# A minibinder against a Methanospirillum endonuclease

Target, a Methanospirillum endonuclease or one domain of it: MSTTWQSGRTAEYAAMTSLEKAGYRAEKITGRKRRFDLIGWKENKALFLVIRSNKRLTITHFPHELASLSELIRTGSVPGEIQFWIYRRPGWIRYRIHAGGASVISWSEE

Starting binder, 72 residues: MKEERKEEAKKLYEKIMKKLYEAAGGKVDSSIEFVIFLLIALYAGGEDGMSLEDVEKNGERIIKRWLKEQKQ

A model of the two together, with the target as the first chain:
């Protein structure tokens, strides 16, 4: 990896692959001030994903972002589930965001 | 303020769906309708930071990709 933008693209592509293998359709969201990087959906389920890349960090290293995302859940501002995925190369740590914080979740393709 | 944003969201949804139906020749499935709804509902919630222009560009890109898949 020669630049930080390459790491970000790699993580997003890997996340889209994970979503698709779990039966979700996936689309990137673009825009400078976007809160989410990907939308995943199937039937009547919707996932809004924040994608980060770091080999050593956990969600506790993103306390302001966690608080902001938890607030979105508490106020009903997002029409689906929020998940926070950290790409560890290899593998992922994945969290579901709830009003009181975050819980680690597992995916079948990891 | 929230009511104005919801009204803007409704107008944008109608605009994007009109473009989808015109481009698709009337054959539209529930999956593409759902993701467009999700994008608009995210905007309507007011906390995502995207402008109306950002939402419209995302919607157009999603529709274009979906149309390409339908030809295969």
């Amino acid at each position: 990896m020669s630049t930080t933008w390459q790491s970000g693209r790699t993580a997003e592509y890997a996340a889209m692959t994970s979503l698709e293998k779990a039966g979700y359709r996936a689309e990137k969201i673009t825009g400078r001030k976007r809160r989410f990087d990907l939308i995943g959906w199937k039937e009547n389920k919707a996932l809004f994903l924040v994608i980060r890349s770091n080999k050593r960090l956990t969600i506790t290293h993103f306390p302001h972002e966690l608080a902001s995302l938890s607030e979105l859940i508490r106020t009903g501002s997002v029409p689906g589930e929020i998940q926070f995925w950290i790409y560890r190369r290899p593998g992922w740590i994945r969290y579901r965001i709830h009003a009181g914080g975050a819980s680690v979740i597992s995916w079948s393709e990891e | 303020m929230k009511e104005e944003r919801k009204e803007e969201a409704k107008k944008l949804y109608e605009k994007i769906m009109k473009k989808l139906y015109e481009a698709a020749g009337g054959k539209v499935d529930s999956s593409i309708e759902f993701v467009i709804f999700l994008l608009i509902a995210l905007y309507a919630g007011g906390e995502d930071g995207m402008s109306l222009e950002d939402v419209e560009k995302n919607g157009e890109r999603i529709i274009k990709r979906w149309l390409k898949e339908q030809k295969q």

The site lay across several target strands and their adjoining loops. Target F36, A46, F48, V78 and P79 formed a hydrophobic patch, with W41 nearby. Around it were the charged R25 and E27, a loop running from I29 through R34 and R35, and another carrying G76 and S77.

The binder's second helix laid L38 and L42 on the patch and F34 and V35 against target W41. Its third helix made mainly polar contacts between target R25 and T30, and the connecting loop approached target R35 and S77.

All structures and effects on binding described here were computed, not measured. Each step mutated the template, meaning the best design up to that point.

Step 1. N58K was predicted to be very harmful. On the binder's third helix, N58 had rested against target I29 and hydrogen-bonded to the backbone and side chain of T30. The longer lysine reached instead to target E27 and the K28 backbone. Elsewhere, binder E47 gained a salt bridge to target R35, while binder S31 and F34 lost contact with target W41. New charge pairs apparently could not replace the close fit of the short amide.

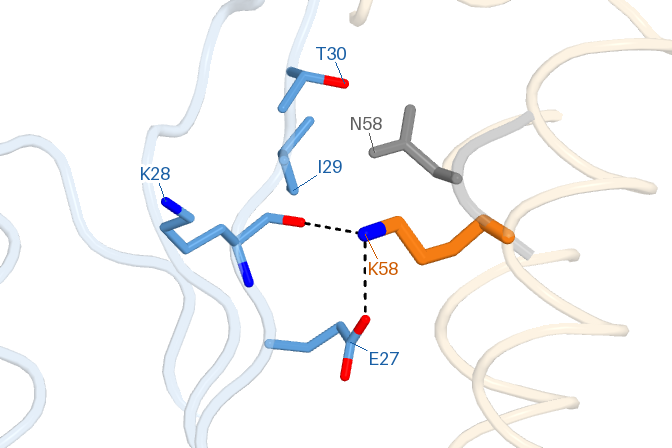
N58K beside target E27, K28, I29 and T30, with the old side chain gray, the new one orange and target residues blue. These views use one predicted model apiece and draw its polar contacts as dashes; some don't hold up in repeat predictions, and the text doesn't count them.

Step 2. With L38V/L42H/E47V/D48Q, predicted affinity fell sharply. The leucines had covered the hydrophobic patch, and both loop residues had touched target R35. The variant could not be placed reliably, so its contacts were unknown. Shortening one leucine and making the other polar plausibly spoiled the packing, although no single mutation could be blamed.

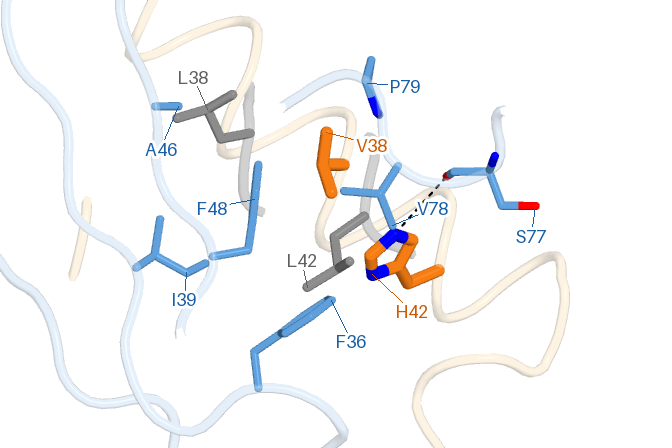
L42H and L38V near target F36, A46, F48, V78 and P79.

Step 3. V35M/L38W/L42Y/M50T was predicted to be strongly deleterious. Besides both leucines, it replaced V35, which had met target W41, and M50, which had lain against target I29 and R34. No dependable binding mode emerged. The aromatic rings may have been too bulky for the patch, but their effect was not separated from that of the other mutations.

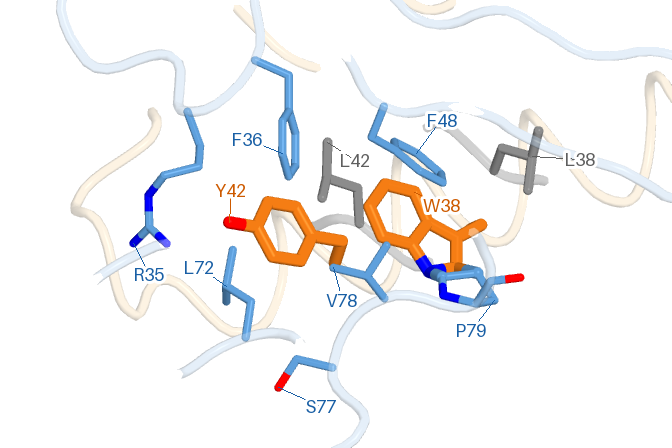
L42Y and L38W with target F36, F48, L72, V78 and P79.

Step 4. For S31D/A41T/D48S/R65N, predicted affinity was lower. D31 formed a salt bridge with target R25 and preserved the bonds to W41, while T41 touched target P79 as alanine had. S48 exchanged packing against target R35 for a bond between the backbones. N65 still reached target E27, but with a hydrogen bond in place of a salt bridge. Losing that charge pair may have outweighed the gains.

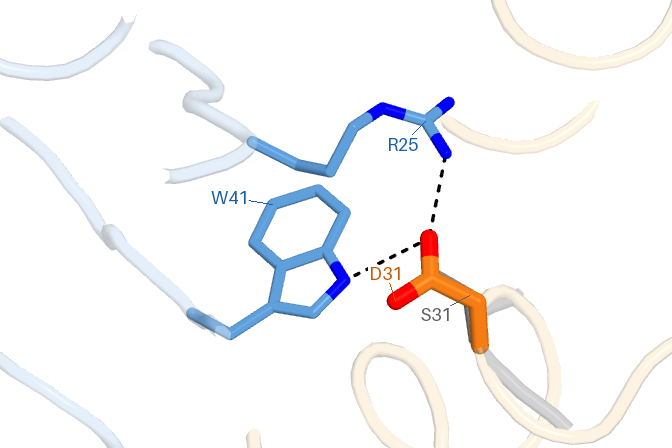
S31D next to target R25 and W41.

Step 5. F34V was predicted to be neutral, and the starting design remained the template. The phenylalanine had spanned target W41, E43 and N44, whereas valine reached only W41. Binder S31 lost its bonds to that tryptophan and binder L42 left target P79, but binder D29, S31 and V35 made new contacts with target R25. These may have compensated for the losses.

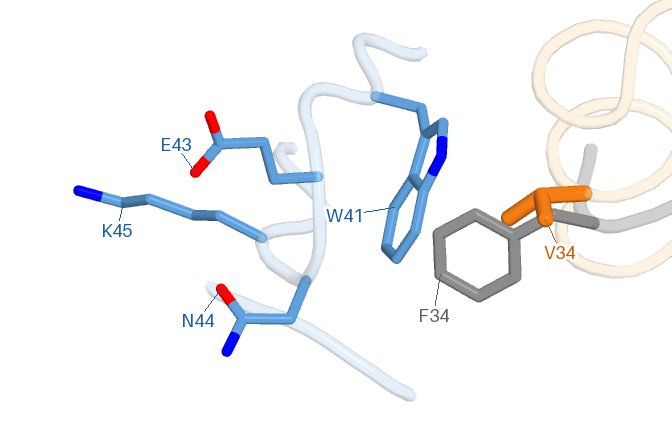
F34V alongside target W41, E43, N44 and K45.

Step 6. With E47G, predicted affinity rose, and the variant became the template. In the binder's loop, glutamate had leaned on target L72 and S77. Glycine kept the backbone bond to target R35 and added one to the backbone of S77. Binder G45 also bonded to S77, while binder D48 reached target R34 and the F36 backbone. Removing the side chain probably let the main chain settle closer to both target loops.

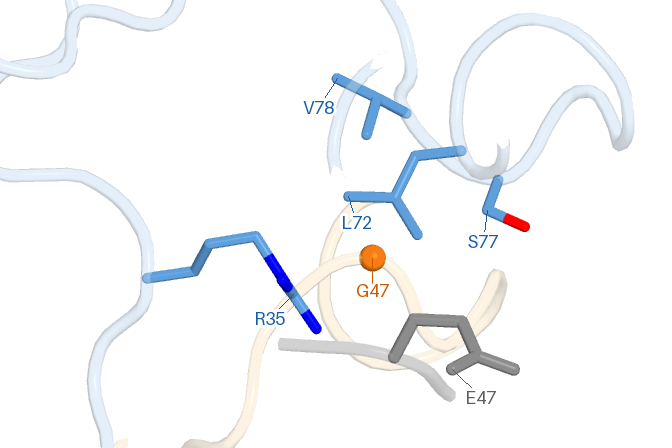
E47G among target R35, L72, S77 and V78.

Step 7. G45Q left predicted affinity about the same and was not kept. At the end of the second helix, glycine had offered only a backbone bond to target S77. Glutamine lay against target S77 and P79 and bonded to the G76 backbone, and binder L39 gained contact with target I39. The richer contacts did not explain the unchanged result.

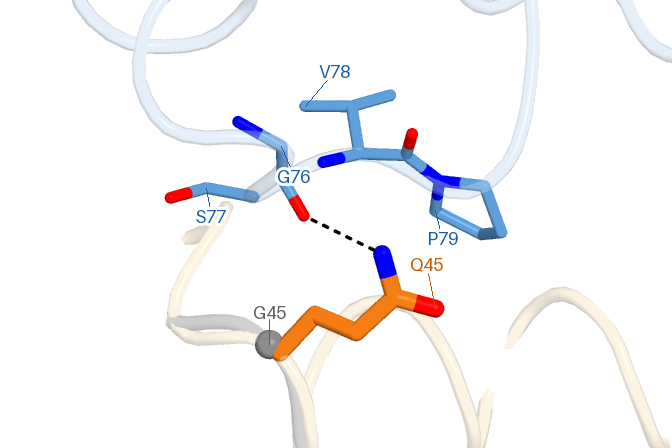
G45Q beside target G76, S77, V78 and P79.

Step 8. The predicted effect of V35T/L42I/G47M/N58Y was strongly negative. The mutations put a hydroxyl where valine had met target W41, changed the branching over the patch, restored a side chain at binder position 47 and removed the amide bonded to target T30. Any of these might have mattered, and the modelled placement was too uncertain to distinguish them.

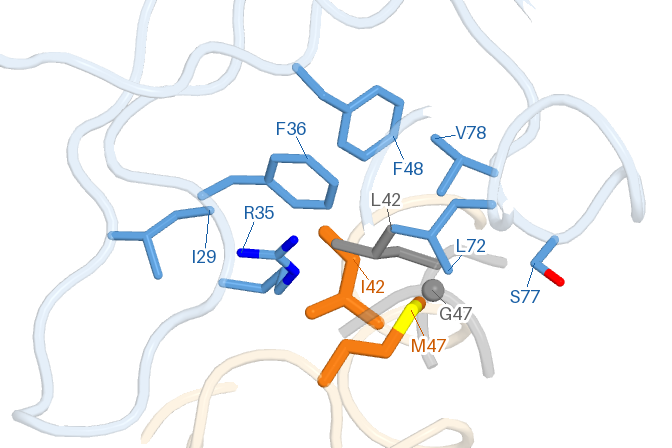
L42I and G47M near target R35, F36, F48, L72 and S77.

Step 9. L42R made predicted affinity far lower. Leucine had nestled among target F36, F48, V78 and P79, and the arginine variant had no trustworthy orientation on the target. This single mutation isolated the position. The likely cause was the cost of burying a long, charged side chain among nonpolar groups.

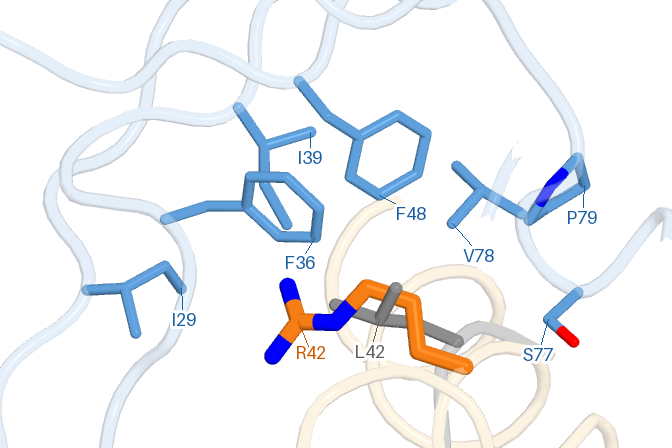
L42R with target F36, I39, F48, V78 and P79.

Step 10. D54E was predicted to be harmless, and the template stood. On the third helix, aspartate had made no lasting target contact, while the longer glutamate reached the backbone of target R32. Such a peripheral hydrogen bond competes with water and may have been worth little.

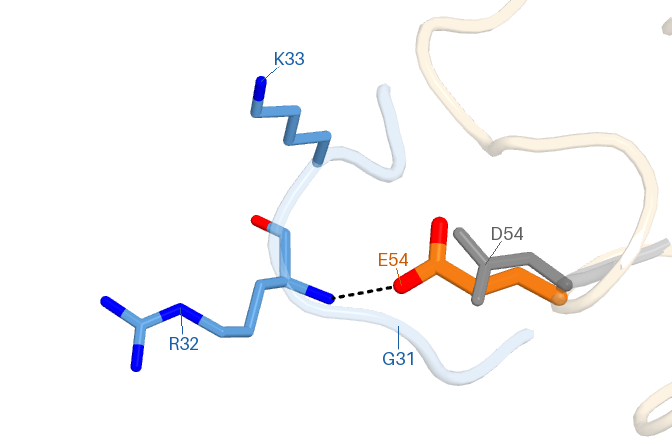
D54E next to target G31, R32 and K33.

Step 11. V35I/L42V/G47E/R65N was predicted to be deleterious. I35 spread beyond target W41 to R25, E27, I39 and G40, but V42 held only target F36 and F48, giving up V78 and P79. Binder L38 also left P79, and binder S31 lost its bonds to target W41. E47 lacked the backbone bond to target S77, and N65 merely grazed target E27. Reversing step 6 probably contributed, along with thinner coverage of the patch and the missing salt bridge.

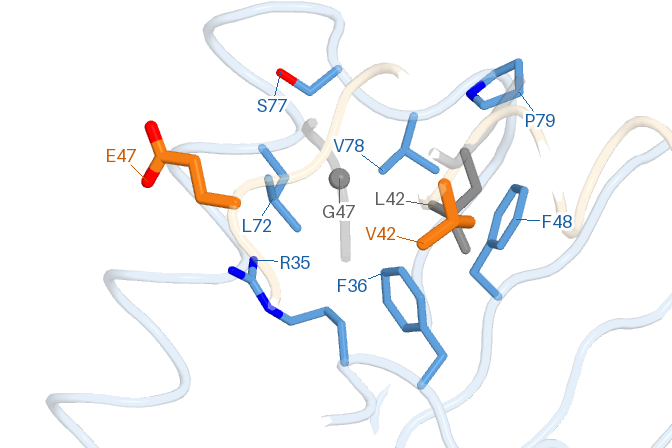
L42V and G47E among target R35, F36, F48, S77, V78 and P79.

Step 12. D29T/A41T/G45Q/D48S was predicted to be beneficial, and all four mutations joined E47G in the template. Binder position 29 had no steady contact before or after, and position 41 stayed on target P79. Q45 kept the backbone bond to target S77, added a bond to the G76 backbone and lay against S77 and P79. S48 traded the aspartate's contacts with target R34, R35 and F36 for a main-chain bond to R35. Binder L39 gained target I39, while binder R61 let go of target T30. G45Q alone had been neutral, and A41T/D48S had been part of the losing step 4, so the gain could be assigned only to the combination.

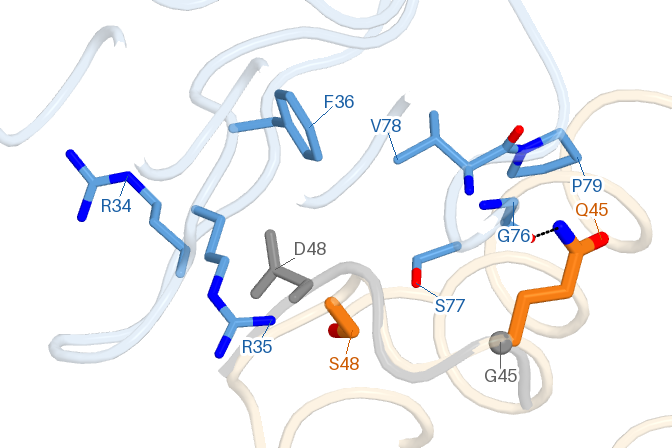
D48S and G45Q with target R34, R35, F36, G76, S77 and P79.

Step 13. With F34T/S48Q/N58Y/I62N, predicted affinity fell steeply. Binder F34 had covered target W41, S48 and N58 had bonded to target R35 and T30 respectively, and I62 had rested on target E27. The new contacts could not be established. The result fitted a need for asparagine at binder position 58, although the loss of two nonpolar side chains could also have contributed.

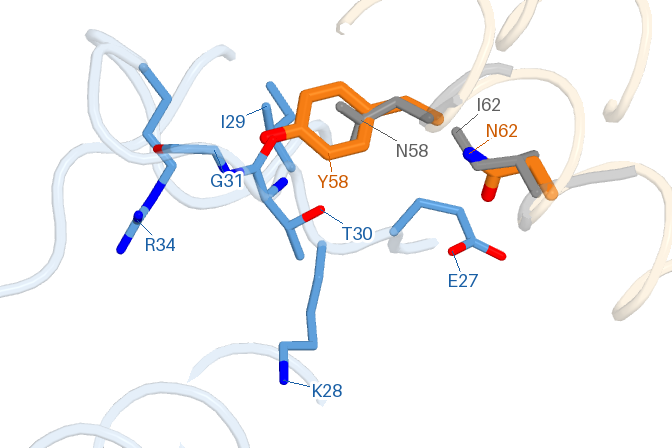
N58Y and I62N, overlaid on the template's pose, near target E27, K28, I29 and T30.

Step 14. Q45L had essentially no predicted effect and was not carried forward. Leucine lost the side-chain bond to target G76 but kept the backbone bond to S77, and it touched target V78 as well as S77 and P79. Added nonpolar contact may have balanced the missing bond.

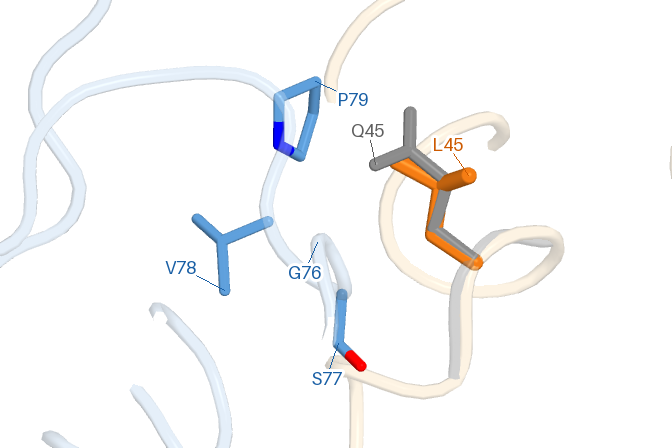
Q45L beside target G76, S77, V78 and P79.

Step 15. T41R was predicted to be neutral, so threonine stayed. Arginine leaned on target P79, as threonine and alanine had done. Unlike its neighbor L42, this binder residue probably sat at the rim of the patch, where a charged tip could remain in water.

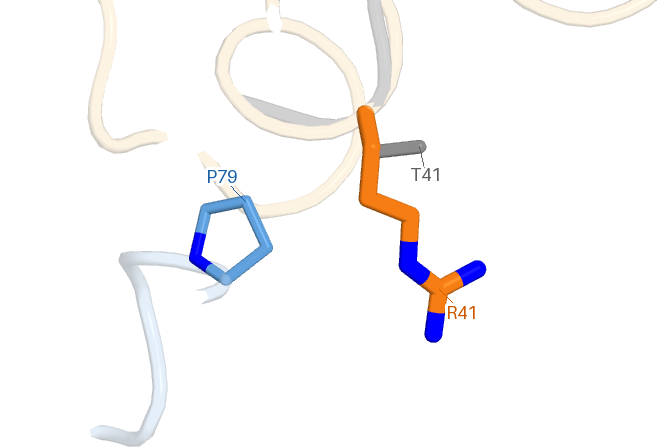
T41R next to target P79.

Step 16. After R61K, predicted affinity was about the same, and the template was retained. On the third helix, arginine had formed a salt bridge with target E27 and bonded to the K28 backbone. Lysine bonded to target T30 instead, suggesting that the particular partner mattered little.

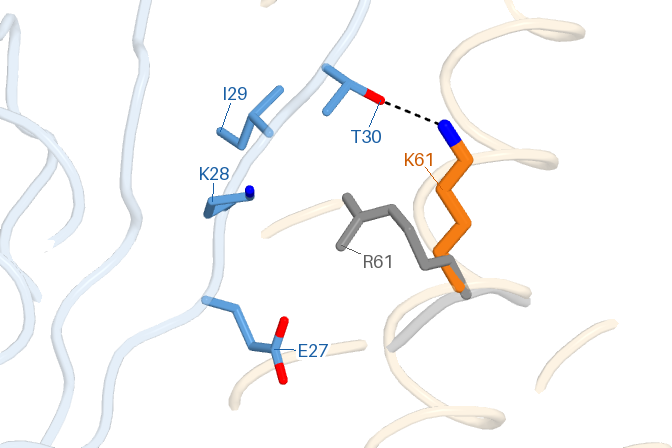
R61K with target E27, K28, I29 and T30.

Step 17. R61L was predicted to be harmless but was not adopted. Leucine gave up the arginine's polar bonds and only brushed target T30, while binder V35 gained contact with target E27. Together with step 16, this implied that binder position 61 contributed little, perhaps because binder R65 already paired with E27.

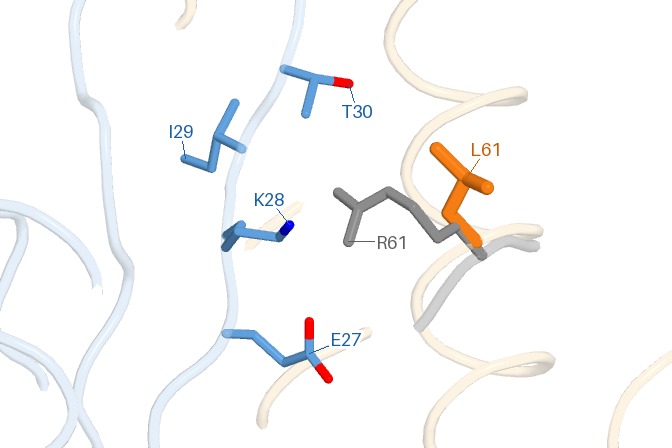
R61L near target E27, K28, I29 and T30.

Step 18. F34M/V35L/G47K/N58G was predicted to be highly deleterious. M34 retained only target W41, and L35 moved off that ring to lie against target R25, A26, I39 and G40. K47 touched target R35 and L72 but lost the backbone bond to S77, and G58 gave up target I29 and T30. Despite some new contacts elsewhere, binder S31 parted from target W41 and binder L42 from target P79. Earlier single mutations made positions 47 and 58 the likeliest causes.

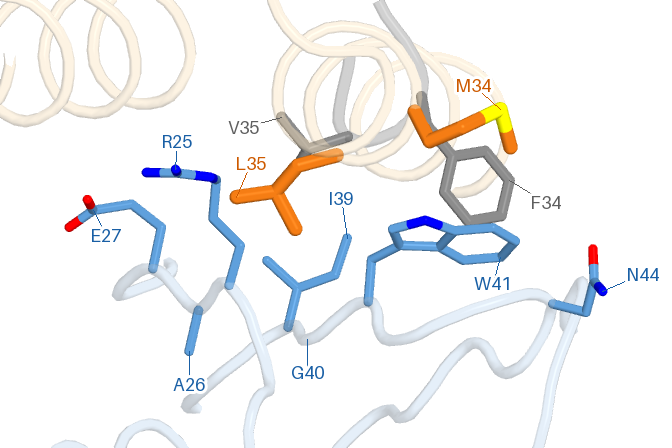
V35L and F34M among target R25, A26, I39, G40, W41 and N44.

The best design was the template from step 12, carrying D29T/A41T/G45Q/E47G/D48S. Its predicted affinity was far higher than that of the starting binder, and its interface was modelled with confidence.

Final binder: MKEERKEEAKKLYEKIMKKLYEAAGGKVTSSIEFVIFLLITLYAQGGSGMSLEDVEKNGERIIKRWLKEQKQ

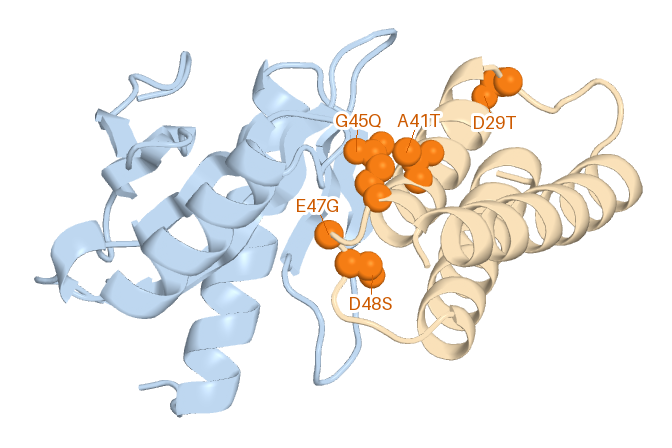
The final complex, with the target pale blue, the binder pale orange and the side chains that differ from the start shown as orange spheres.

For this target, the predictions favored a helix presenting leucines at binder positions 38 and 42 to the patch around target F48 and P79, supported by nonpolar residues at 34, 35 and 39 against target W41 and I39. In the following loop they favored glycine at 47, with main-chain bonds from that loop to target R35 and S77. On the third helix they favored asparagine at 58 against target I29 and T30. Binder R65 and E69 paired with target E27 and R25, though neither was tested alone.

Binder positions 34, 41, 45, 54 and 61 tolerated the single mutations tried, and extra contacts there did not by themselves raise predicted affinity. The predictions argued most directly against arginine at 42, lysine at 58 and glutamate at 47. On the weaker evidence of combined mutations, they also discouraged resizing the central leucines, placing other side chains at 47 or 58, and giving up the salt bridge at 65.